Reshaping a minibinder against a DUF86 domain-containing protein

The starting design is a 66-residue minibinder that lays two helices against a DUF86 domain-containing protein from a Calditrichota bacterium.

Target sequence: MSQRNEIYVVDILHAARLVQSFLLNVDRGAFDRDIMRQSAVIHQLMVIGEAAKHISQQFKDDHPEVPWKDMAGMRDILIHAYRRINLDEVWSAAKVHVPDLIRQIEPLMPSNQ

Starting binder sequence: MTDRELDAAFLSSLRKLAKTMAEIFAKELEKAKDDPEERAEIIEEAEKAARQLDRFIRILERRLAQ

The binder's first helix runs from the target's Ser21 and Phe22, across its Met36 to Met46 helix, to a loop bearing Tyr82 and Arg83. The second helix covers target Ile35 and Met36 and offers acidic side chains to Arg83. All structures and effects here come from computer prediction, and none is measured. Edited residues are always the binder's, and the residues they touch are the target's.

The first mutant is p.Ser13Gln. In the first helix, Ser13 rests against Phe22 and Ala40 and hydrogen-bonds to Gln44. In silico, affinity falls far below that of the starting design. No reliable binding position emerges, perhaps because this snug site has no room for a longer side chain.

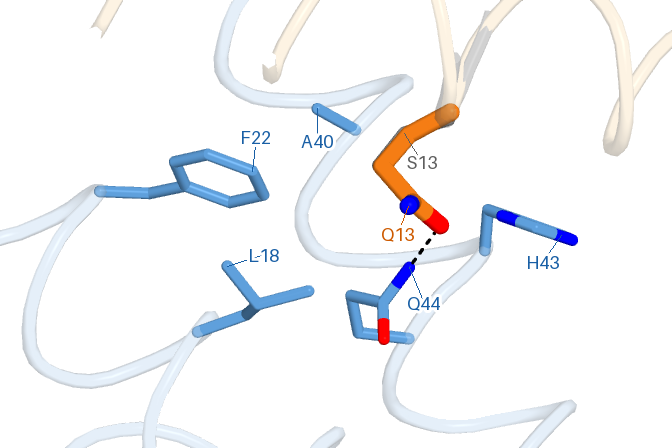
p.Ser13Gln, with the old side chain gray, the new one orange, and target residues including Phe22, Ala40 and Gln44 blue. Dashes in these pictures mark polar contacts in a single prediction; the discussion ignores those that don't recur across predictions.

Next is p.Leu6Phe + p.Lys16Ser + p.Glu38Met + p.Glu45Asp. Leu6 touches Ser21 and Phe22, Lys16 lies against His43, and both glutamates form salt bridges with Arg83. The prediction flags a possible large loss of affinity. The binder shifts, and Phe6 takes up contacts with Met36 and Arg37, while the binder's Phe10 loses Phe22 and Arg37. Ser16 and Met38 make no lasting contact, though Asp45 keeps its bridge. The new ring may be displacing Phe10, but the edits cannot be separated here.

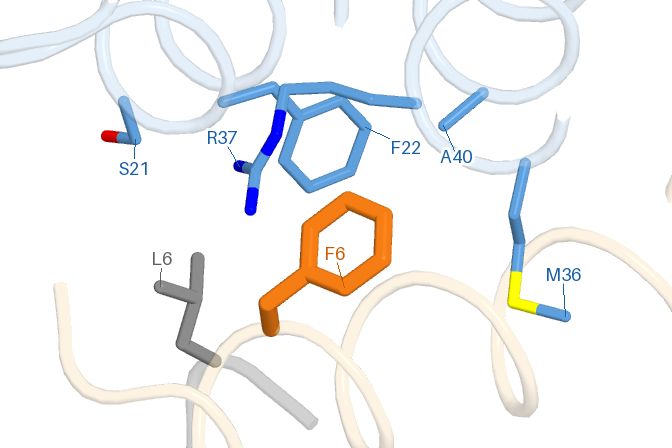
p.Leu6Phe beside target Ser21, Phe22, Met36, Arg37 and Ala40.

Then p.Lys16Ser is tried alone, shortening the side chain that meets His43. Carrying it, the binder is predicted to bind more strongly than the starting design, and this mutant becomes the current lead. Serine still touches His43, so lysine's length and charge seem unnecessary, and may have crowded the histidine.

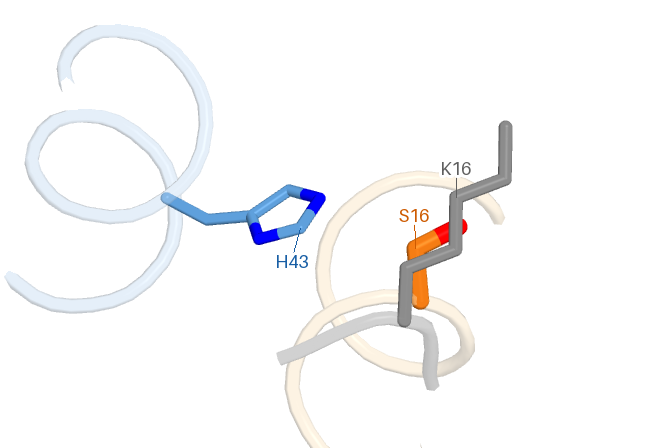
p.Lys16Ser beside target His43.

In p.Leu14Ala + p.Thr20Val + p.Glu28Gln + p.Glu45Gln, Leu14 starts against Met36, Ser39 and Ala40, and Thr20 against Met46. Glu28 hydrogen-bonds to Tyr82, while Glu45 now only grazes Tyr82 and Arg83. After these edits, affinity is expected to drop far below the current lead's. The complex cannot be placed with confidence. Trimming Leu14 could leave a hydrophobic gap, though the other edits may contribute.

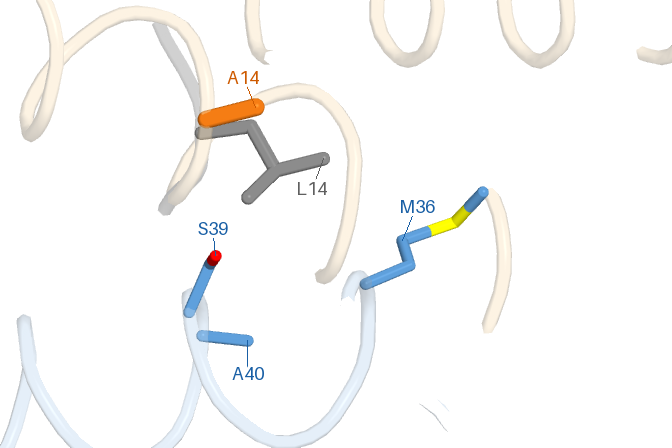
p.Leu14Ala beside target Met36, Ser39 and Ala40.

The mutant p.Ile24Phe enlarges a first-helix residue that only brushes Leu78. Benchmarked against the current lead, it ranks about equally for predicted binding and is set aside. The ring reaches Tyr82, but the added contact brings no evident benefit.

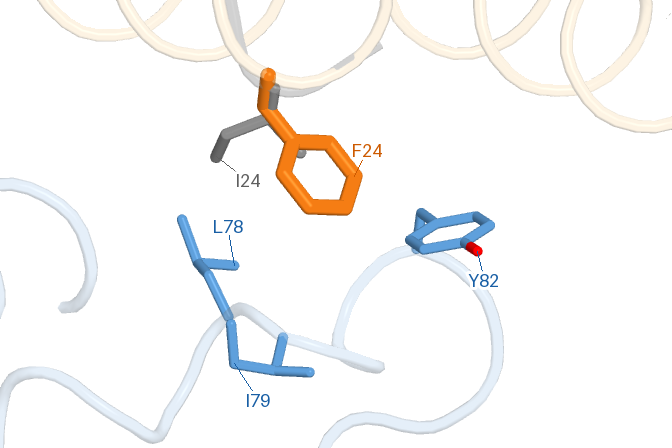
p.Ile24Phe beside target Leu78, Ile79 and Tyr82.

Next comes p.Leu6Glu + p.Phe10Ile + p.Leu14Glu + p.Glu45Asp. Leu6, Phe10 and Leu14 form a hydrophobic stripe over Phe22, Met36, Ala40 and their neighbors, and Glu45 lies near Arg83. Modelled affinity is seemingly far lower than the current lead's, with no dependable docking. Burying carboxylates on a greasy surface is costly and offers a plausible cause, although no edit is isolated.

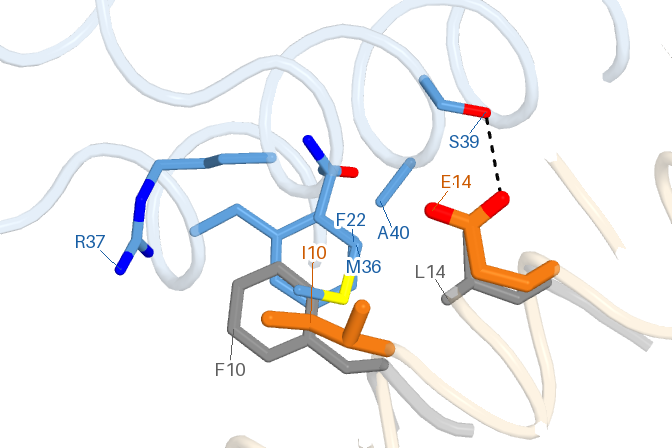
p.Phe10Ile and p.Leu14Glu beside target Phe22, Met36, Arg37, Ser39 and Ala40.

The mutant p.Ala9Tyr + p.Ile24Ser + p.Glu28Gln + p.Glu38Gln alters Ala9's contact with Phe22, Ile24's light touch on Leu78, Glu28's hydrogen bond to Tyr82 and Glu38's salt bridge to Arg83. In silico, affinity declines sharply relative to the current lead, and the binding position is uncertain. Tyrosine may be too bulky beside Phe22, or the changes near the target's loop may be responsible.

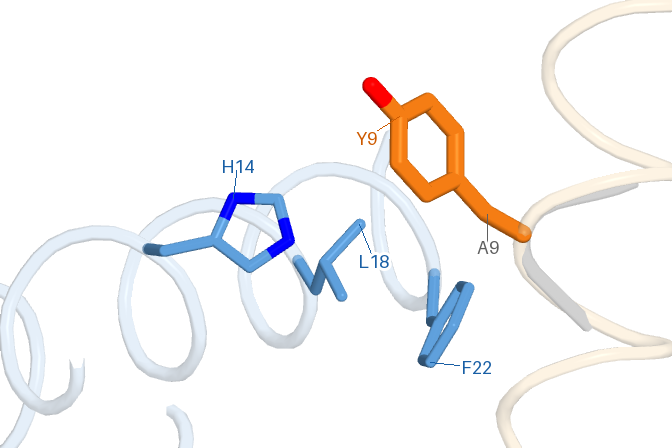
p.Ala9Tyr, overlaid on the earlier design's pose, beside target His14, Leu18 and Phe22.

With p.Met21Arg, a charge replaces a first-helix methionine that skims Tyr82. The prediction flags a possible large affinity loss against the current lead. Arginine makes only glancing contact with Ser39 and Tyr82, which does not explain so large an effect.

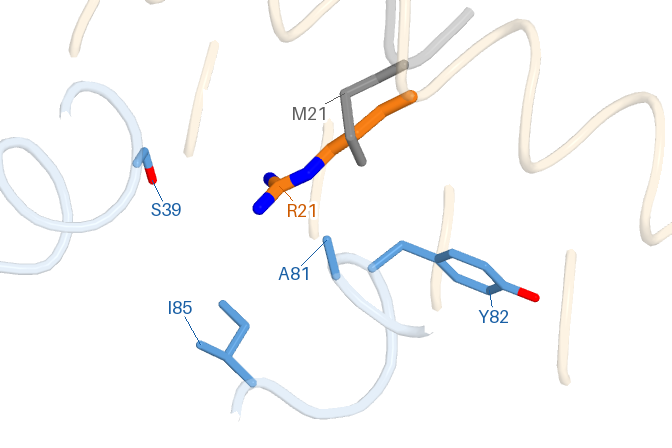
p.Met21Arg beside target Ser39, Ala81, Tyr82 and Ile85.

Now p.Glu45Asp is tried alone, shortening the second-helix acid at the fringe of Tyr82 and Arg83. Carrying it, the binder is predicted to be no different from the current lead, which stays. Aspartate meets Tyr82 and forms a salt bridge with Arg83, and the binder's Leu17 gains Leu78. Exposed salt bridges often add little, because water competes for both partners.

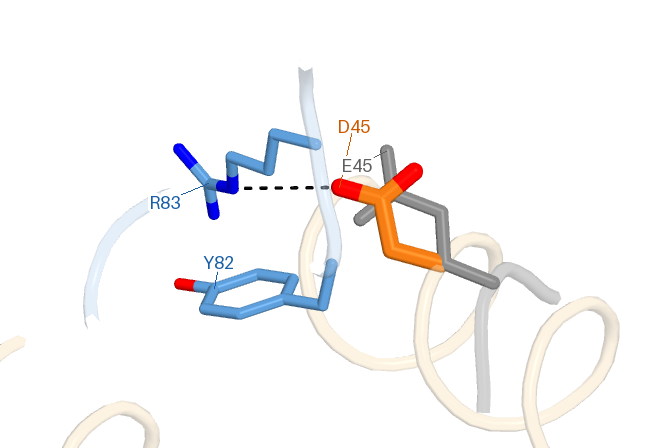
p.Glu45Asp beside target Tyr82 and Arg83.

The mutant p.Ile24Leu swaps the residue brushing Leu78 for its isomer. After this edit, affinity is expected to remain level with the current lead's, so it is not kept. Leucine makes no persistent target contact, suggesting that the original touch is worth little.

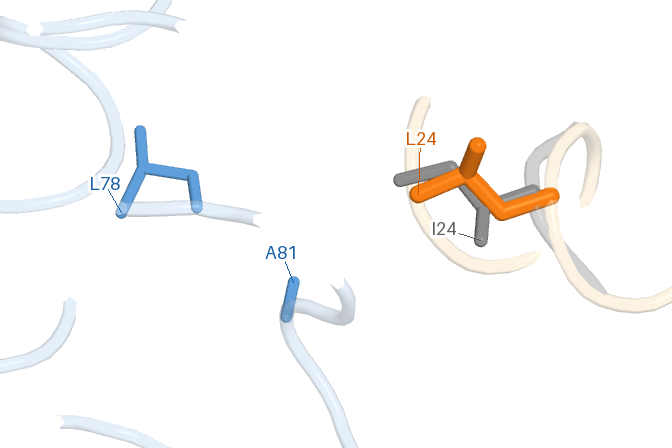
p.Ile24Leu beside target Leu78 and Ala81.

In p.Ser13Leu + p.Ile24Phe + p.Phe25Asn + p.Phe56Met, the old partners are Phe22, Ala40 and Gln44 for Ser13, Leu78 (faintly) for Ile24, Tyr82 for Phe25, and Ile35 and Met36 for Phe56. Benchmarked against the current lead, this mutant ranks far lower for predicted binding and finds no convincing fit. Leucine, like glutamine, may overfill position 13, but losing the rings at 25 and 56 could also matter.

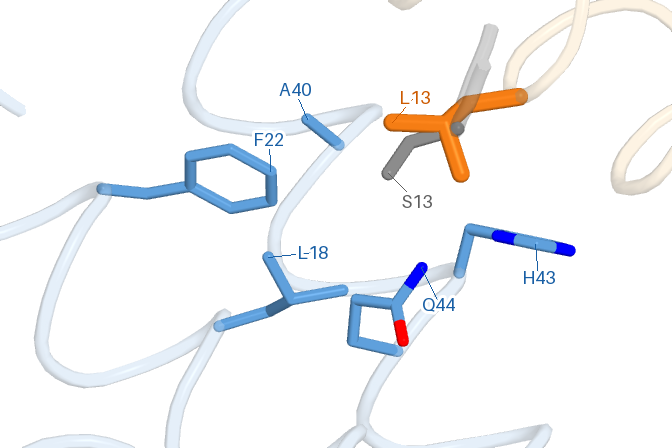
p.Ser13Leu beside target Leu18, Phe22, Ala40, His43 and Gln44.

The mutant p.Leu14Ser + p.Met21Ser + p.Phe56Met + p.Leu60Glu changes Leu14, Phe56 and Leu60, which gather around Met36, along with Met21 near Tyr82. Its computed affinity appears far lower than the current lead's, and its placement is unresolved. Together the edits probably strip the hydrophobic cover from Met36.

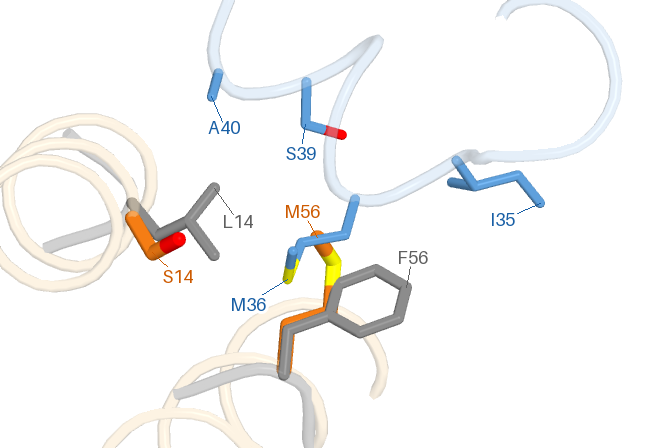
p.Phe56Met and p.Leu14Ser, overlaid on the earlier design's pose, beside target Ile35, Met36, Ser39 and Ala40.

Next, p.Thr20Tyr enlarges the first-helix residue resting on Met46. In silico, affinity is on par with the current lead's, and the edit is left behind. Tyrosine keeps Met46 and adds Leu78, while the binder's Ser16 gains a hydrogen bond to His43. The site seems to accept bulk without rewarding it.

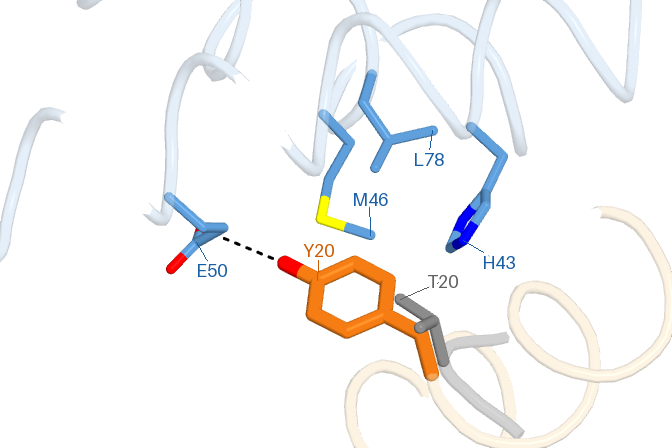
p.Thr20Tyr beside target His43, Met46, Glu50 and Leu78.

The mutant p.Phe56Ile replaces the second-helix ring lying on Ile35 and Met36. The prediction flags a possible affinity loss against the current lead. Isoleucine retains both partners, but the binder's Leu14 loses Met36. The larger ring probably helps hold this cluster together.

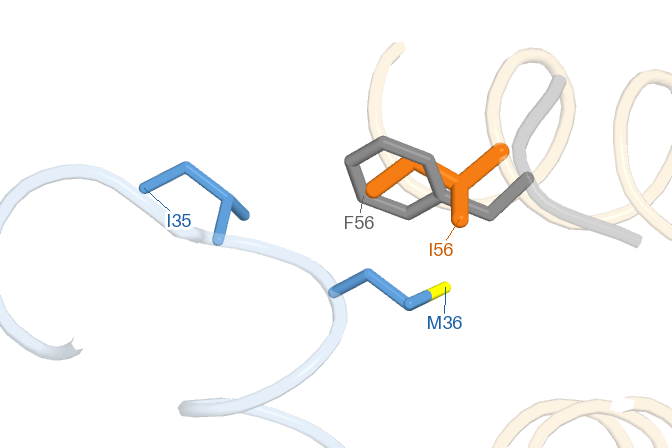
p.Phe56Ile beside target Ile35 and Met36.

With p.Ser16Gly, the side chain touching His43 is removed. Carrying it, the binder is predicted to bind more strongly than the current lead, and it takes over that role. Glycine hardly touches His43, but the binder's Leu17 gains a backbone hydrogen bond to it. Although glycine usually destabilizes helices, the progression from lysine to serine to glycine suggests that clearance lets this helix settle closer.

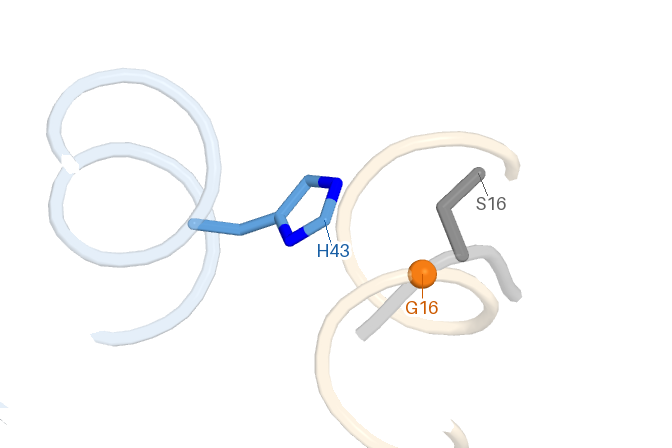
p.Ser16Gly beside target His43.

Then comes p.Phe10Met + p.Met21Arg + p.Ile24Phe + p.Ala49Leu. Phe10 contacts Phe22, Met36, Arg37 and Ala40, and Ile24 now lies against Leu78, Ile79 and Tyr82. Met21 and the second helix's Ala49 have no regular partners. After these edits, affinity is expected to exceed the current lead's, and all four are kept. Met10 preserves the old contacts, Arg21 grazes Ile79, Phe24 meets Ile79, His80 and Tyr82, and Leu49 reaches Tyr82. The binder's Leu17 takes over Met46 from Thr20, and its Gln52 loses Ile35. Fuller packing around Tyr82 may help, but no single edit can be credited. On the earlier lead, p.Met21Arg alone was strongly unfavorable and p.Ile24Phe neutral, so context evidently matters.

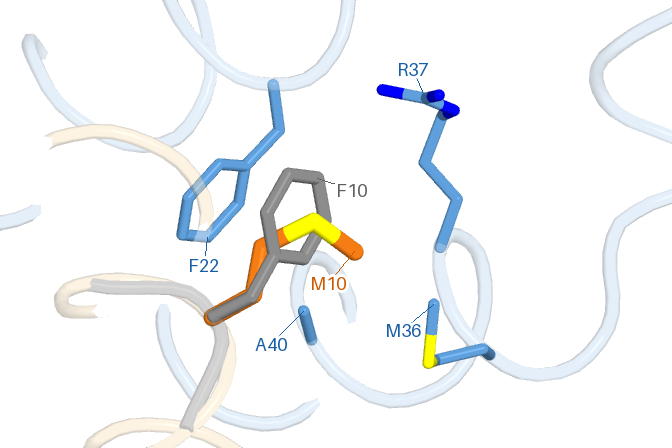
p.Phe10Met beside target Phe22, Met36, Arg37 and Ala40.

This mutant is the best overall, with a confidently modelled interface and far stronger predicted binding than the start. It carries p.Phe10Met + p.Lys16Gly + p.Met21Arg + p.Ile24Phe + p.Ala49Leu.

Final binder sequence: MTDRELDAAMLSSLRGLAKTRAEFFAKELEKAKDDPEERAEIIEEAEKLARQLDRFIRILERRLAQ

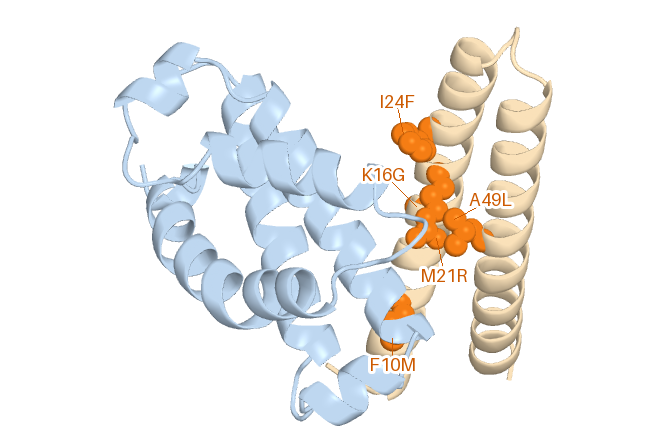
The final complex, with the target pale blue, the binder pale orange and the side chains that differ from the start as orange spheres.

The predictions favor a hydrophobic face over the target's Phe22, Ile35, Met36 and Ala40, supplied by binder Leu6, methionine or phenylalanine at 10, Leu14, Phe56 and Leu60. They favor small residues where the binder's first helix approaches closely: serine at 13, bonding to target Gln44, and glycine at 16, with Leu17 against target His43. Binder Phe24, Phe25 and Leu49 around target Tyr82 suit the best design, though their separate value is unproven, and extra contacts at positions 20 and 45 bring no clear gain. The predictions argue against enlarging positions 13 or 16, replacing Phe56 with isoleucine and introducing Arg21 on its own. On evidence from combined edits only, they also disfavor bulk at 9 and shrinking or charging the hydrophobic face.